Side chains at the interface of a minibinder and ubiquitin-conjugating enzyme E2 2

A leucine on a strand of the target, ubiquitin-conjugating enzyme E2 2, gave this binding site its character: an oily side chain lying close to charged glutamates, on a sheet bordered by loops and helices. All structures and outcomes here were computed, and none was confirmed by experiment.

Target sequence: MSSTAQRRLLQEYRALTNNPPDGITAGPIDEDDLLIWEALIQGPEGTPYEGGVFPAELKFPKDYPLSPPTMKFLGEIWHPNVYSSGLVCISILHAPGDDPNHYEHASERWSPIQSVEKILISVMSMLAEPNDESPANVEAAKMWRENRPEYEEKVRQSVRRMLGL

Starting minibinder, 63 residues: SEAFRRRYIRLLRRFIKQLEKLLKKLKEEHAKDPGNEDIARRVEQTERKIAVLKEELRFVEAQ

Predicted structure:
């Protein structure tokens, strides 16, 4: 291990391999490059994402864990906290003092004590319980707030398209 | 793309193996504590997750 980031990510990869969170798999795309990970997230039961399987990519900064990674869904997903590009926008992915969506309340932000596991658990929670106060996708947030059945149908349609149905 | 499809298949297979290891562990724990509703629920949930992933893998491999 030649860097703090690489040592920490190897520790986290081993931990995830030994005791993975339910509904999630994650690890480096290439074991020779620990700064880029792939993940697969199952849509939570009891949500319109149920039945969906959502590939994602995490990119770690060289100063990890001082700075958080970015996380991006690679397939189609309709969600208030996901930009149209697939980029995930939740408080745990923002360092203190970096508050583009005004997470000023008790929402947990990035710190070096956080982990990839906590990020992934937070994303699962996000899928079940969107935060519409500071949306990345304003149209999805409006639909979720004002026309929940239309939001859920649009999500279910996107899951069907992803599965080829 | 074909490269994305291969990456996706690899991820699905890894995830299935991961869940099968978990399922084996949960079934062993359940055998030691058969009245534990939380363990029984986790067994059932894990079986459902595996079934969903295996169906998706079958679909993607058939393309």
């Amino acid at each position: 291990m030649s860097s703090t980031a690489q040592r920490r990510l190897l520790q986290e990869y081993r931990a995830l391999t030994n005791n993975p969170p339910d509904g999630i798999t994650a690890g480096p795309i290439d074991e020779d490059d620990l700064l880029i990970w792939e993940a697969l997230i199952q849509g939570p039961e009891g949500t319109p994402y149920e039945g969906g399987v959502f590939p994602a990519e995490l990119k770690f900064p060289k100063d990890y864990p001082l700075s958080p990674p970015t996380m991006k869904f690679l397939g189609e997903i309709w969600h208030p906290n996901v930009y149209s590009s697939g980029l995930v926008c939740i408080s745990i992915l923002h360092a203190p003092g970096d508050d583009p969506n005004h997470y000023e309340h008790a929402s947990e932000r990035w710190s070096p004590i956080q982990s990839v596991e906590k990020i992934l658990i937070s994303v699962m929670s996000m899928l079940a319980e969107p935060n519409d106060e500071s949306p990345a996708n304003v149209e999805a947030a409006k639909m979720w707030r004002e026309n929940r059945p239309e939001y859920e149908e649009k999500v279910r349609q996107s899951v069907r398209r992803m599965l080829g149905l | 793309s074909e490269a994305f499809r291969r990456r996706y298949i690899r991820l699905l297979r890894r995830f299935i193996k991961q869940l099968e290891k978990l399922l084996k562990k949960l079934k062993e724990e359940h055998a030691k504590d058969p009245g534990n509703e939380d363990i029984a629920r986790r067994v059932e949930q894990t079986e459902r997750k595996i079934a969903v992933l295996k169906e998706e893998l079958r679909f993607v491999e058939a393309q």

In the starting model, the binder's first helix surrounded that leucine, target Leu40, with Tyr8, Leu11, Leu12 and Phe15, while its arginines paired with target Glu38 and Glu57. The second helix ran past target Gln42, Val53 and Leu163. Each trial altered the running best, initially this design, and only improvements were carried forward.

Trial 1 introduced p.Phe15Arg in the first helix, and predicted affinity was compromised. The phenylalanine had covered target Gly23, Ile24, Thr25, Leu40 and Gln42, whereas the variant could not be placed reliably. A flexible, charged side chain probably suited this uncharged patch poorly.

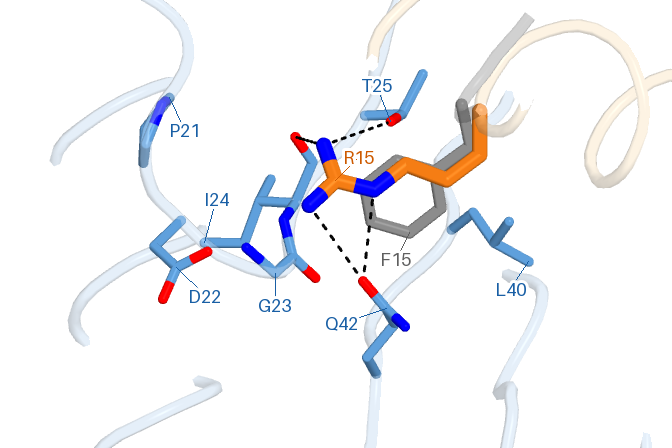
Binder p.Phe15Arg near target Thr25, Leu40 and Gln42, with the old side chain gray, the new one orange and target residues blue. Here and below, any dashes link polar atoms that lie close in one sampled model; the text follows the consensus of the predictions, so the two can differ.

Trial 2 combined p.Arg48Asn and p.Phe59Tyr in the second helix, and the variant was predicted to keep the affinity of the running best. Asn48 gave up a salt bridge to target Glu45, and Tyr59 touched target Gly164 but no longer Leu163. Neither lost contact appeared essential.

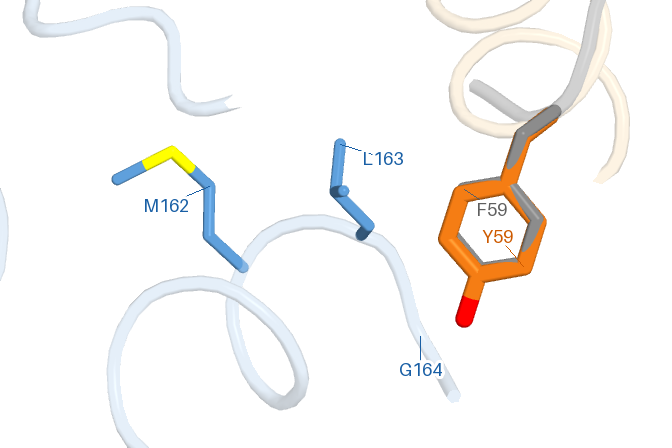
Binder p.Phe59Tyr beside target Met162, Leu163 and Gly164.

Carrying p.Leu12Val in trial 3, the binder was predicted to be weaker than the running best. Leu12 had rested against target Leu40 from the first helix, and with valine no dependable arrangement emerged. Valine's shorter reach and lower helix preference may both have mattered.

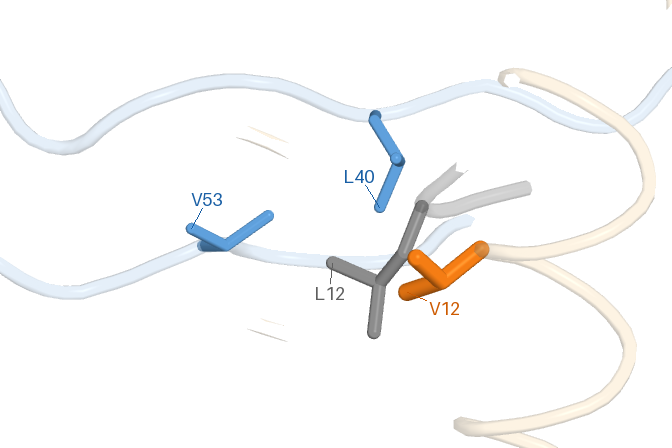
Binder p.Leu12Val with target Leu40 and Val53.

With p.Arg48Lys in trial 4, the running best was roughly matched in modelled binding. Lysine kept the positive charge but lost the bridge to target Glu45, while binder Tyr8 gained a hydrogen bond to the backbone of target Val53. Again, the bridge looked dispensable.

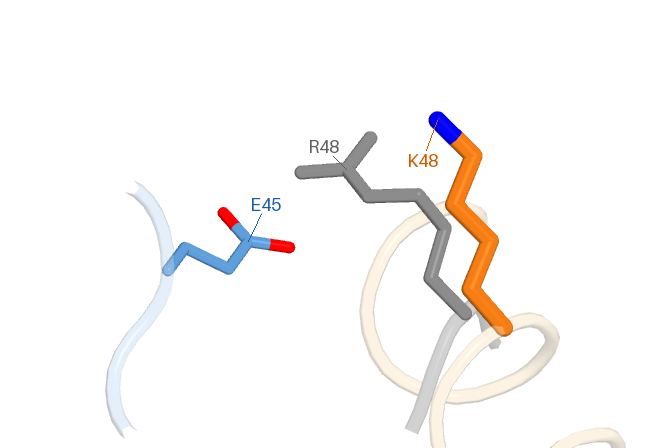
Binder p.Arg48Lys with target Glu45.

Trial 5 paired p.Val52Ser with p.Leu53Thr in the second helix, and computed affinity fell. Val52 had grazed target Gln42 and Gly51, and binder Leu53 had leaned on target Gln42 and Val53. The variant's placement was uncertain. Smaller, polar residues plausibly removed hydrophobic cover, though neither mutation was tested alone.

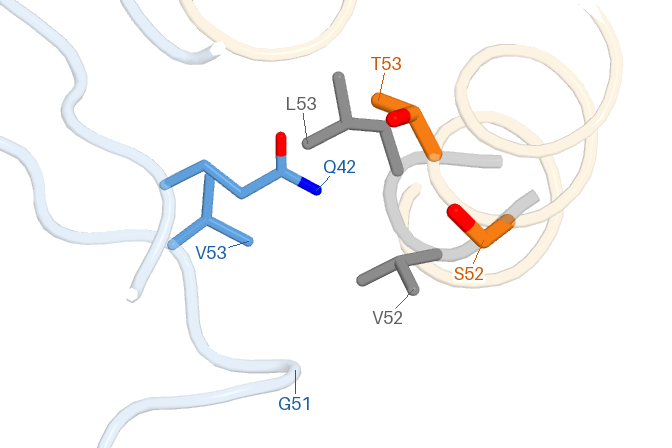
Binder p.Val52Ser and p.Leu53Thr near target Gln42, Gly51 and Val53.

In trial 6, the variant with p.Arg14Tyr and p.Phe15Ser was expected to lose affinity. These first-helix mutations removed a charge that had paired with target Glu38 and the ring that had covered target Thr25 and Leu40. No convincing complex resulted, and either loss could have been responsible.

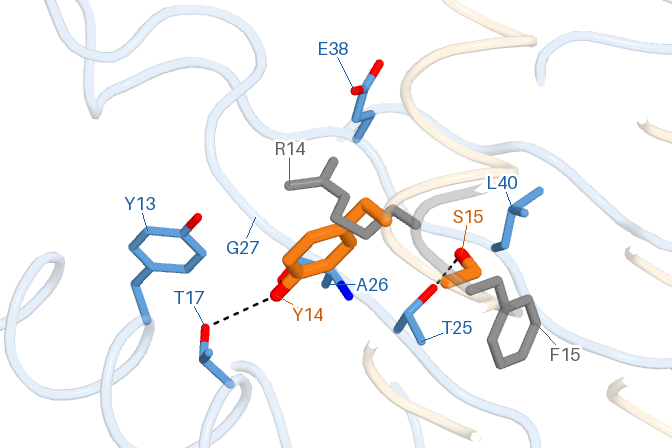
Binder p.Arg14Tyr and p.Phe15Ser near target Thr25, Glu38 and Leu40.

Bearing p.Gln18Leu in trial 7, the binder was modelled as weaker than the running best. This first-helix glutamine had touched target Pro20 and hydrogen-bonded to target Thr25 and the Ile24 backbone. Leucine's side chain cannot make such bonds, but without a trustworthy model of the variant the cause stayed open.

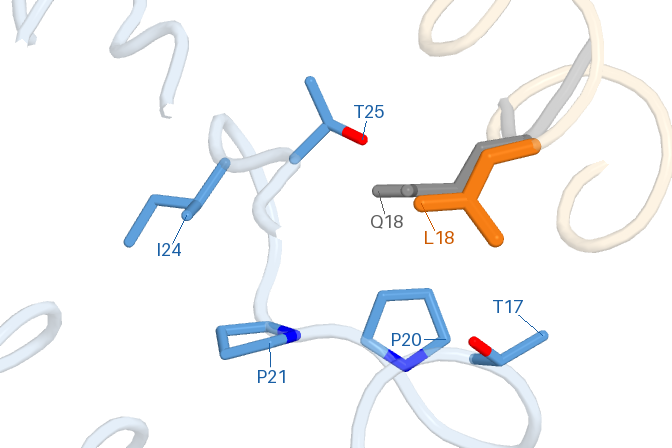
Binder p.Gln18Leu laid onto the earlier design's pose, near target Pro20, Ile24 and Thr25.

When p.Gln18Pro went in for trial 8, the running best was about equalled in predicted binding. Proline made no lasting contact, and the binder shifted. Its Tyr8 and Leu12 left target Leu40, but Phe4 reached target Gly75, and Tyr8 and Arg14 bonded to the backbones of target Val53 and Pro28, respectively. The new contacts perhaps offset the loss of glutamine's bonds.

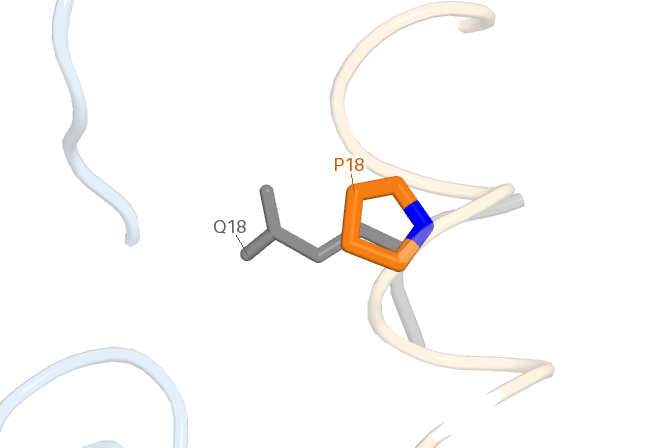
Binder p.Gln18Pro with the old binder laid onto the new pose and no target residue close enough to draw.

Trial 9 brought p.Gln18Ile and p.Phe59Leu together, and predicted affinity declined. The old residues had touched target Pro20 and Thr25 at one end of the site and Leu163 and Gly164 at the other. The new contacts could not be established, nor the two effects separated.

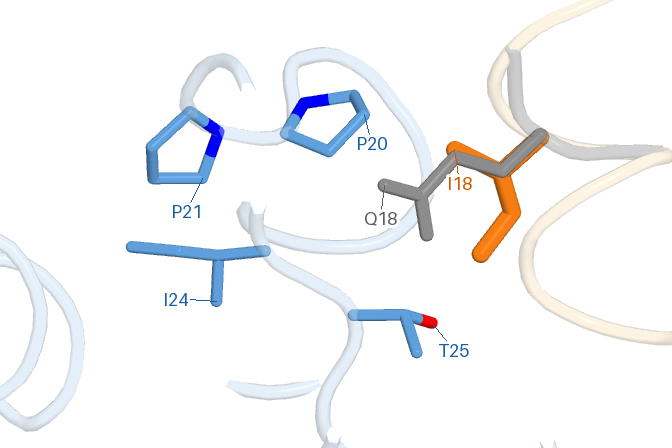
Binder p.Gln18Ile laid onto the earlier design's pose, beside target Pro20, Ile24 and Thr25.

The p.Arg14Ser variant of trial 10 was computed to lose affinity. Short, neutral serine could not replace arginine's salt bridge to target Glu38, and the binder found no well-defined position. This charge pair seemed to matter more than the one made by binder Arg48.

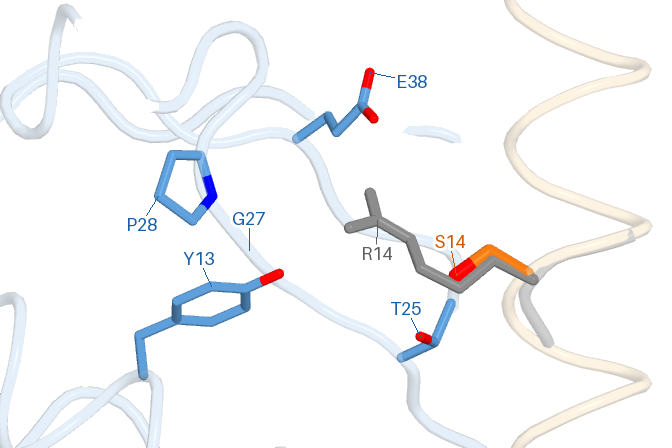
Binder p.Arg14Ser laid onto the earlier design's pose, near target Gly27, Pro28 and Glu38.

Carrying p.Leu12Met and p.Leu22Asp in trial 11, the binder was predicted to hold less well than the running best. Leu12 had contacted target Leu40, and Leu22, farther along the first helix, had only brushed target Asp22. Repulsion between the aspartates was conceivable, but the complex was too uncertain to implicate either mutation.

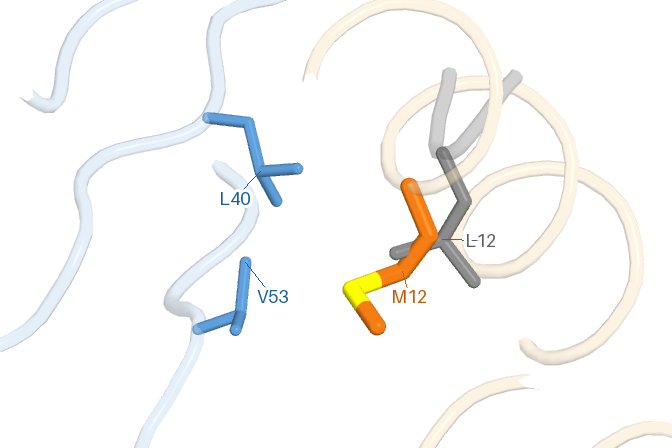
Binder p.Leu12Met with target Leu40 and Val53.

Against p.Phe15Tyr and p.Gln18Asn in trial 12, the running best remained the better predicted binder. Both original residues had contacted target Ile24 and Thr25, and the variant gave no reliable geometry. The added hydroxyl, the shortened amide or both may have spoiled that fit.

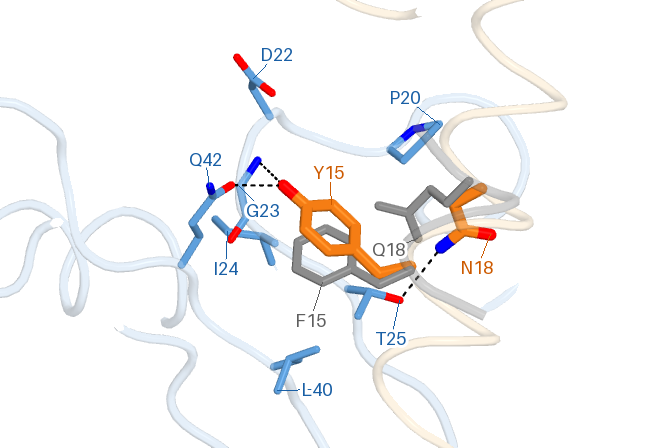
Binder p.Phe15Tyr and p.Gln18Asn near target Pro20, Ile24, Thr25 and Leu40.

Trial 13 introduced p.Leu11Met in the first helix, and predicted affinity improved greatly. Methionine kept leucine's contacts with target Glu38 and Leu40 and also reached Pro55. The binder shifted, drawing its Phe15 away from target Gly23, Ile24 and Gln42. Binder Phe4 met target Gly75, while Tyr8 and Arg14 bonded to the backbones of target Val53 and Pro28. Those gains elsewhere had also accompanied p.Gln18Pro without net benefit, so methionine's longer, flexible chain likely made the difference. This variant became the running best.

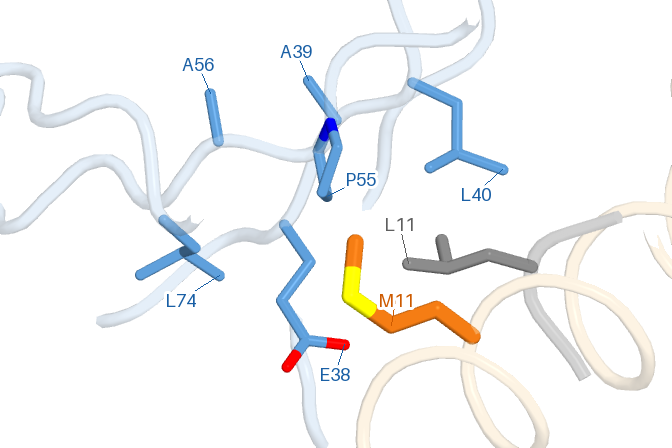
Binder p.Leu11Met among target Glu38, Leu40, Pro55 and Leu74.

Trial 14 added p.Tyr8Phe and p.Phe59Leu, and the variant was predicted to gain affinity. Phe8 lost tyrosine's hydrogen bond but kept target Leu40 and Pro55 and added packing against Val53 and Met162. Leu59 held the existing contact with target Leu163, and binder Gln63 reached target Gly164. A wholly nonpolar ring may have suited that hydrophobic patch, although neither mutation could be credited alone. Both were carried forward.

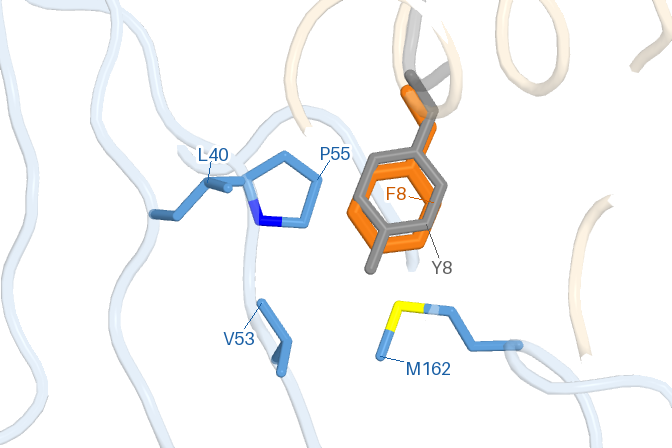
Binder p.Tyr8Phe among target Leu40, Val53, Pro55 and Met162.

With p.Phe15Met in trial 15, the binder was modelled as far weaker than the running best. Methionine still touched target Thr25, Glu38 and Leu40, exchanging Ala26 for Ala39, and binder Gln18 lost target Thr17. These modest changes did not explain so large a drop, though the ring's flat, rigid face may have mattered.

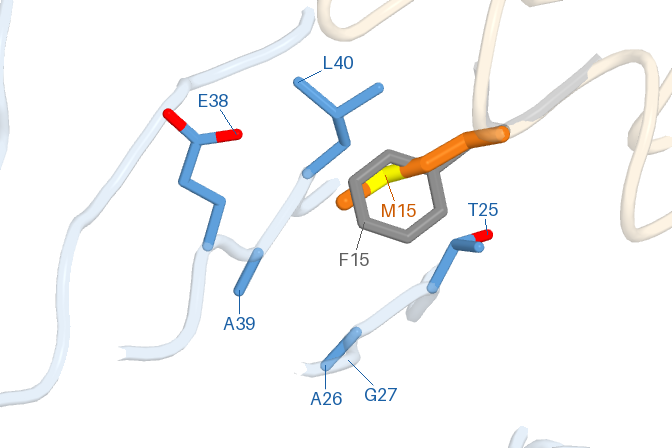
Binder p.Phe15Met near target Thr25, Ala26, Glu38, Ala39 and Leu40.

When p.Leu22Tyr went in for trial 16, the running best stayed ahead in computed binding. Tyrosine touched target Asn18 and Pro20, just as leucine had. Elsewhere, binder Phe8 lost target Met162, and binder Arg42 and Lys49 switched hydrogen-bond partners, suggesting that the bulkier ring disturbed the wider fit.

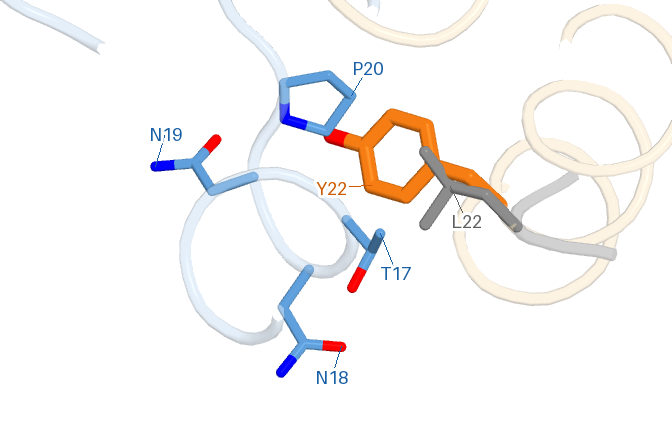
Binder p.Leu22Tyr beside target Thr17, Asn18, Asn19 and Pro20.

Trial 17 placed p.Lys49Met in the second helix, and predicted affinity improved. Lysine had bonded to the backbones of target Pro20 and Pro21 and touched Asp22, whereas methionine settled against target Gly23 and Ile24. Binder Phe4 reached target Met162, and binder Gln18 and Arg42 gained hydrogen bonds to the target's Ala26 backbone and Asn19. An uncharged chain was probably easier to bury there, and the mutation was kept.

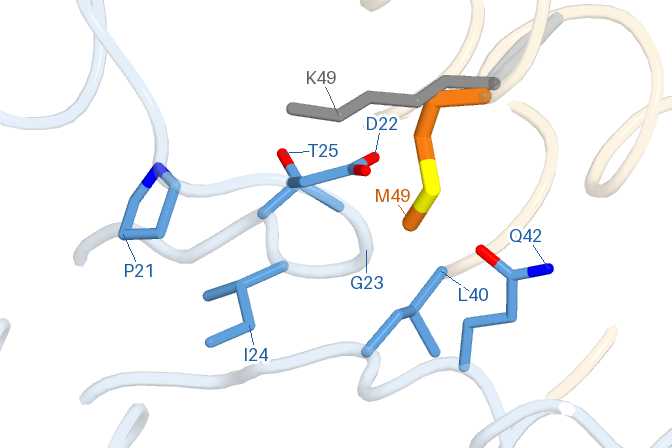
Binder p.Lys49Met near target Pro21, Asp22, Gly23 and Ile24.

The best design overall carried p.Tyr8Phe, p.Leu11Met, p.Lys49Met and p.Phe59Leu. Its interface was modelled with confidence, and it was predicted to bind far better than the start.

Final sequence: SEAFRRRFIRMLRRFIKQLEKLLKKLKEEHAKDPGNEDIARRVEQTERMIAVLKEELRLVEAQ

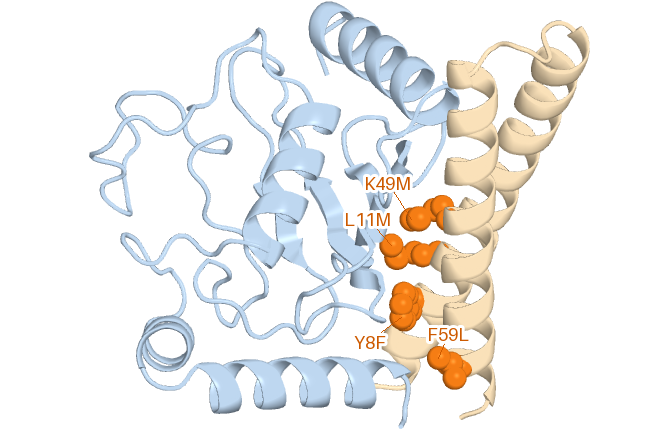
The final complex, with the target pale blue, the binder pale orange and side chains that differ from the start as orange spheres.

The predictions favored a binder that covered target Leu40, Val53 and Pro55 with well-fitted hydrophobic side chains: methionine at binder position 11 and phenylalanine at 15, supported by Phe4, Phe8 and Leu53. Around that core, they favored arginine at 14 facing target Glu38 and methionine at 49 against target Gly23 and Ile24. Binder position 48 tolerated change, and leucine was acceptable at 59. They argued against replacing binder Phe15, removing the charge at 14, shortening Leu12, putting leucine at 18 or tyrosine at 22, and making 52 and 53 small and polar together.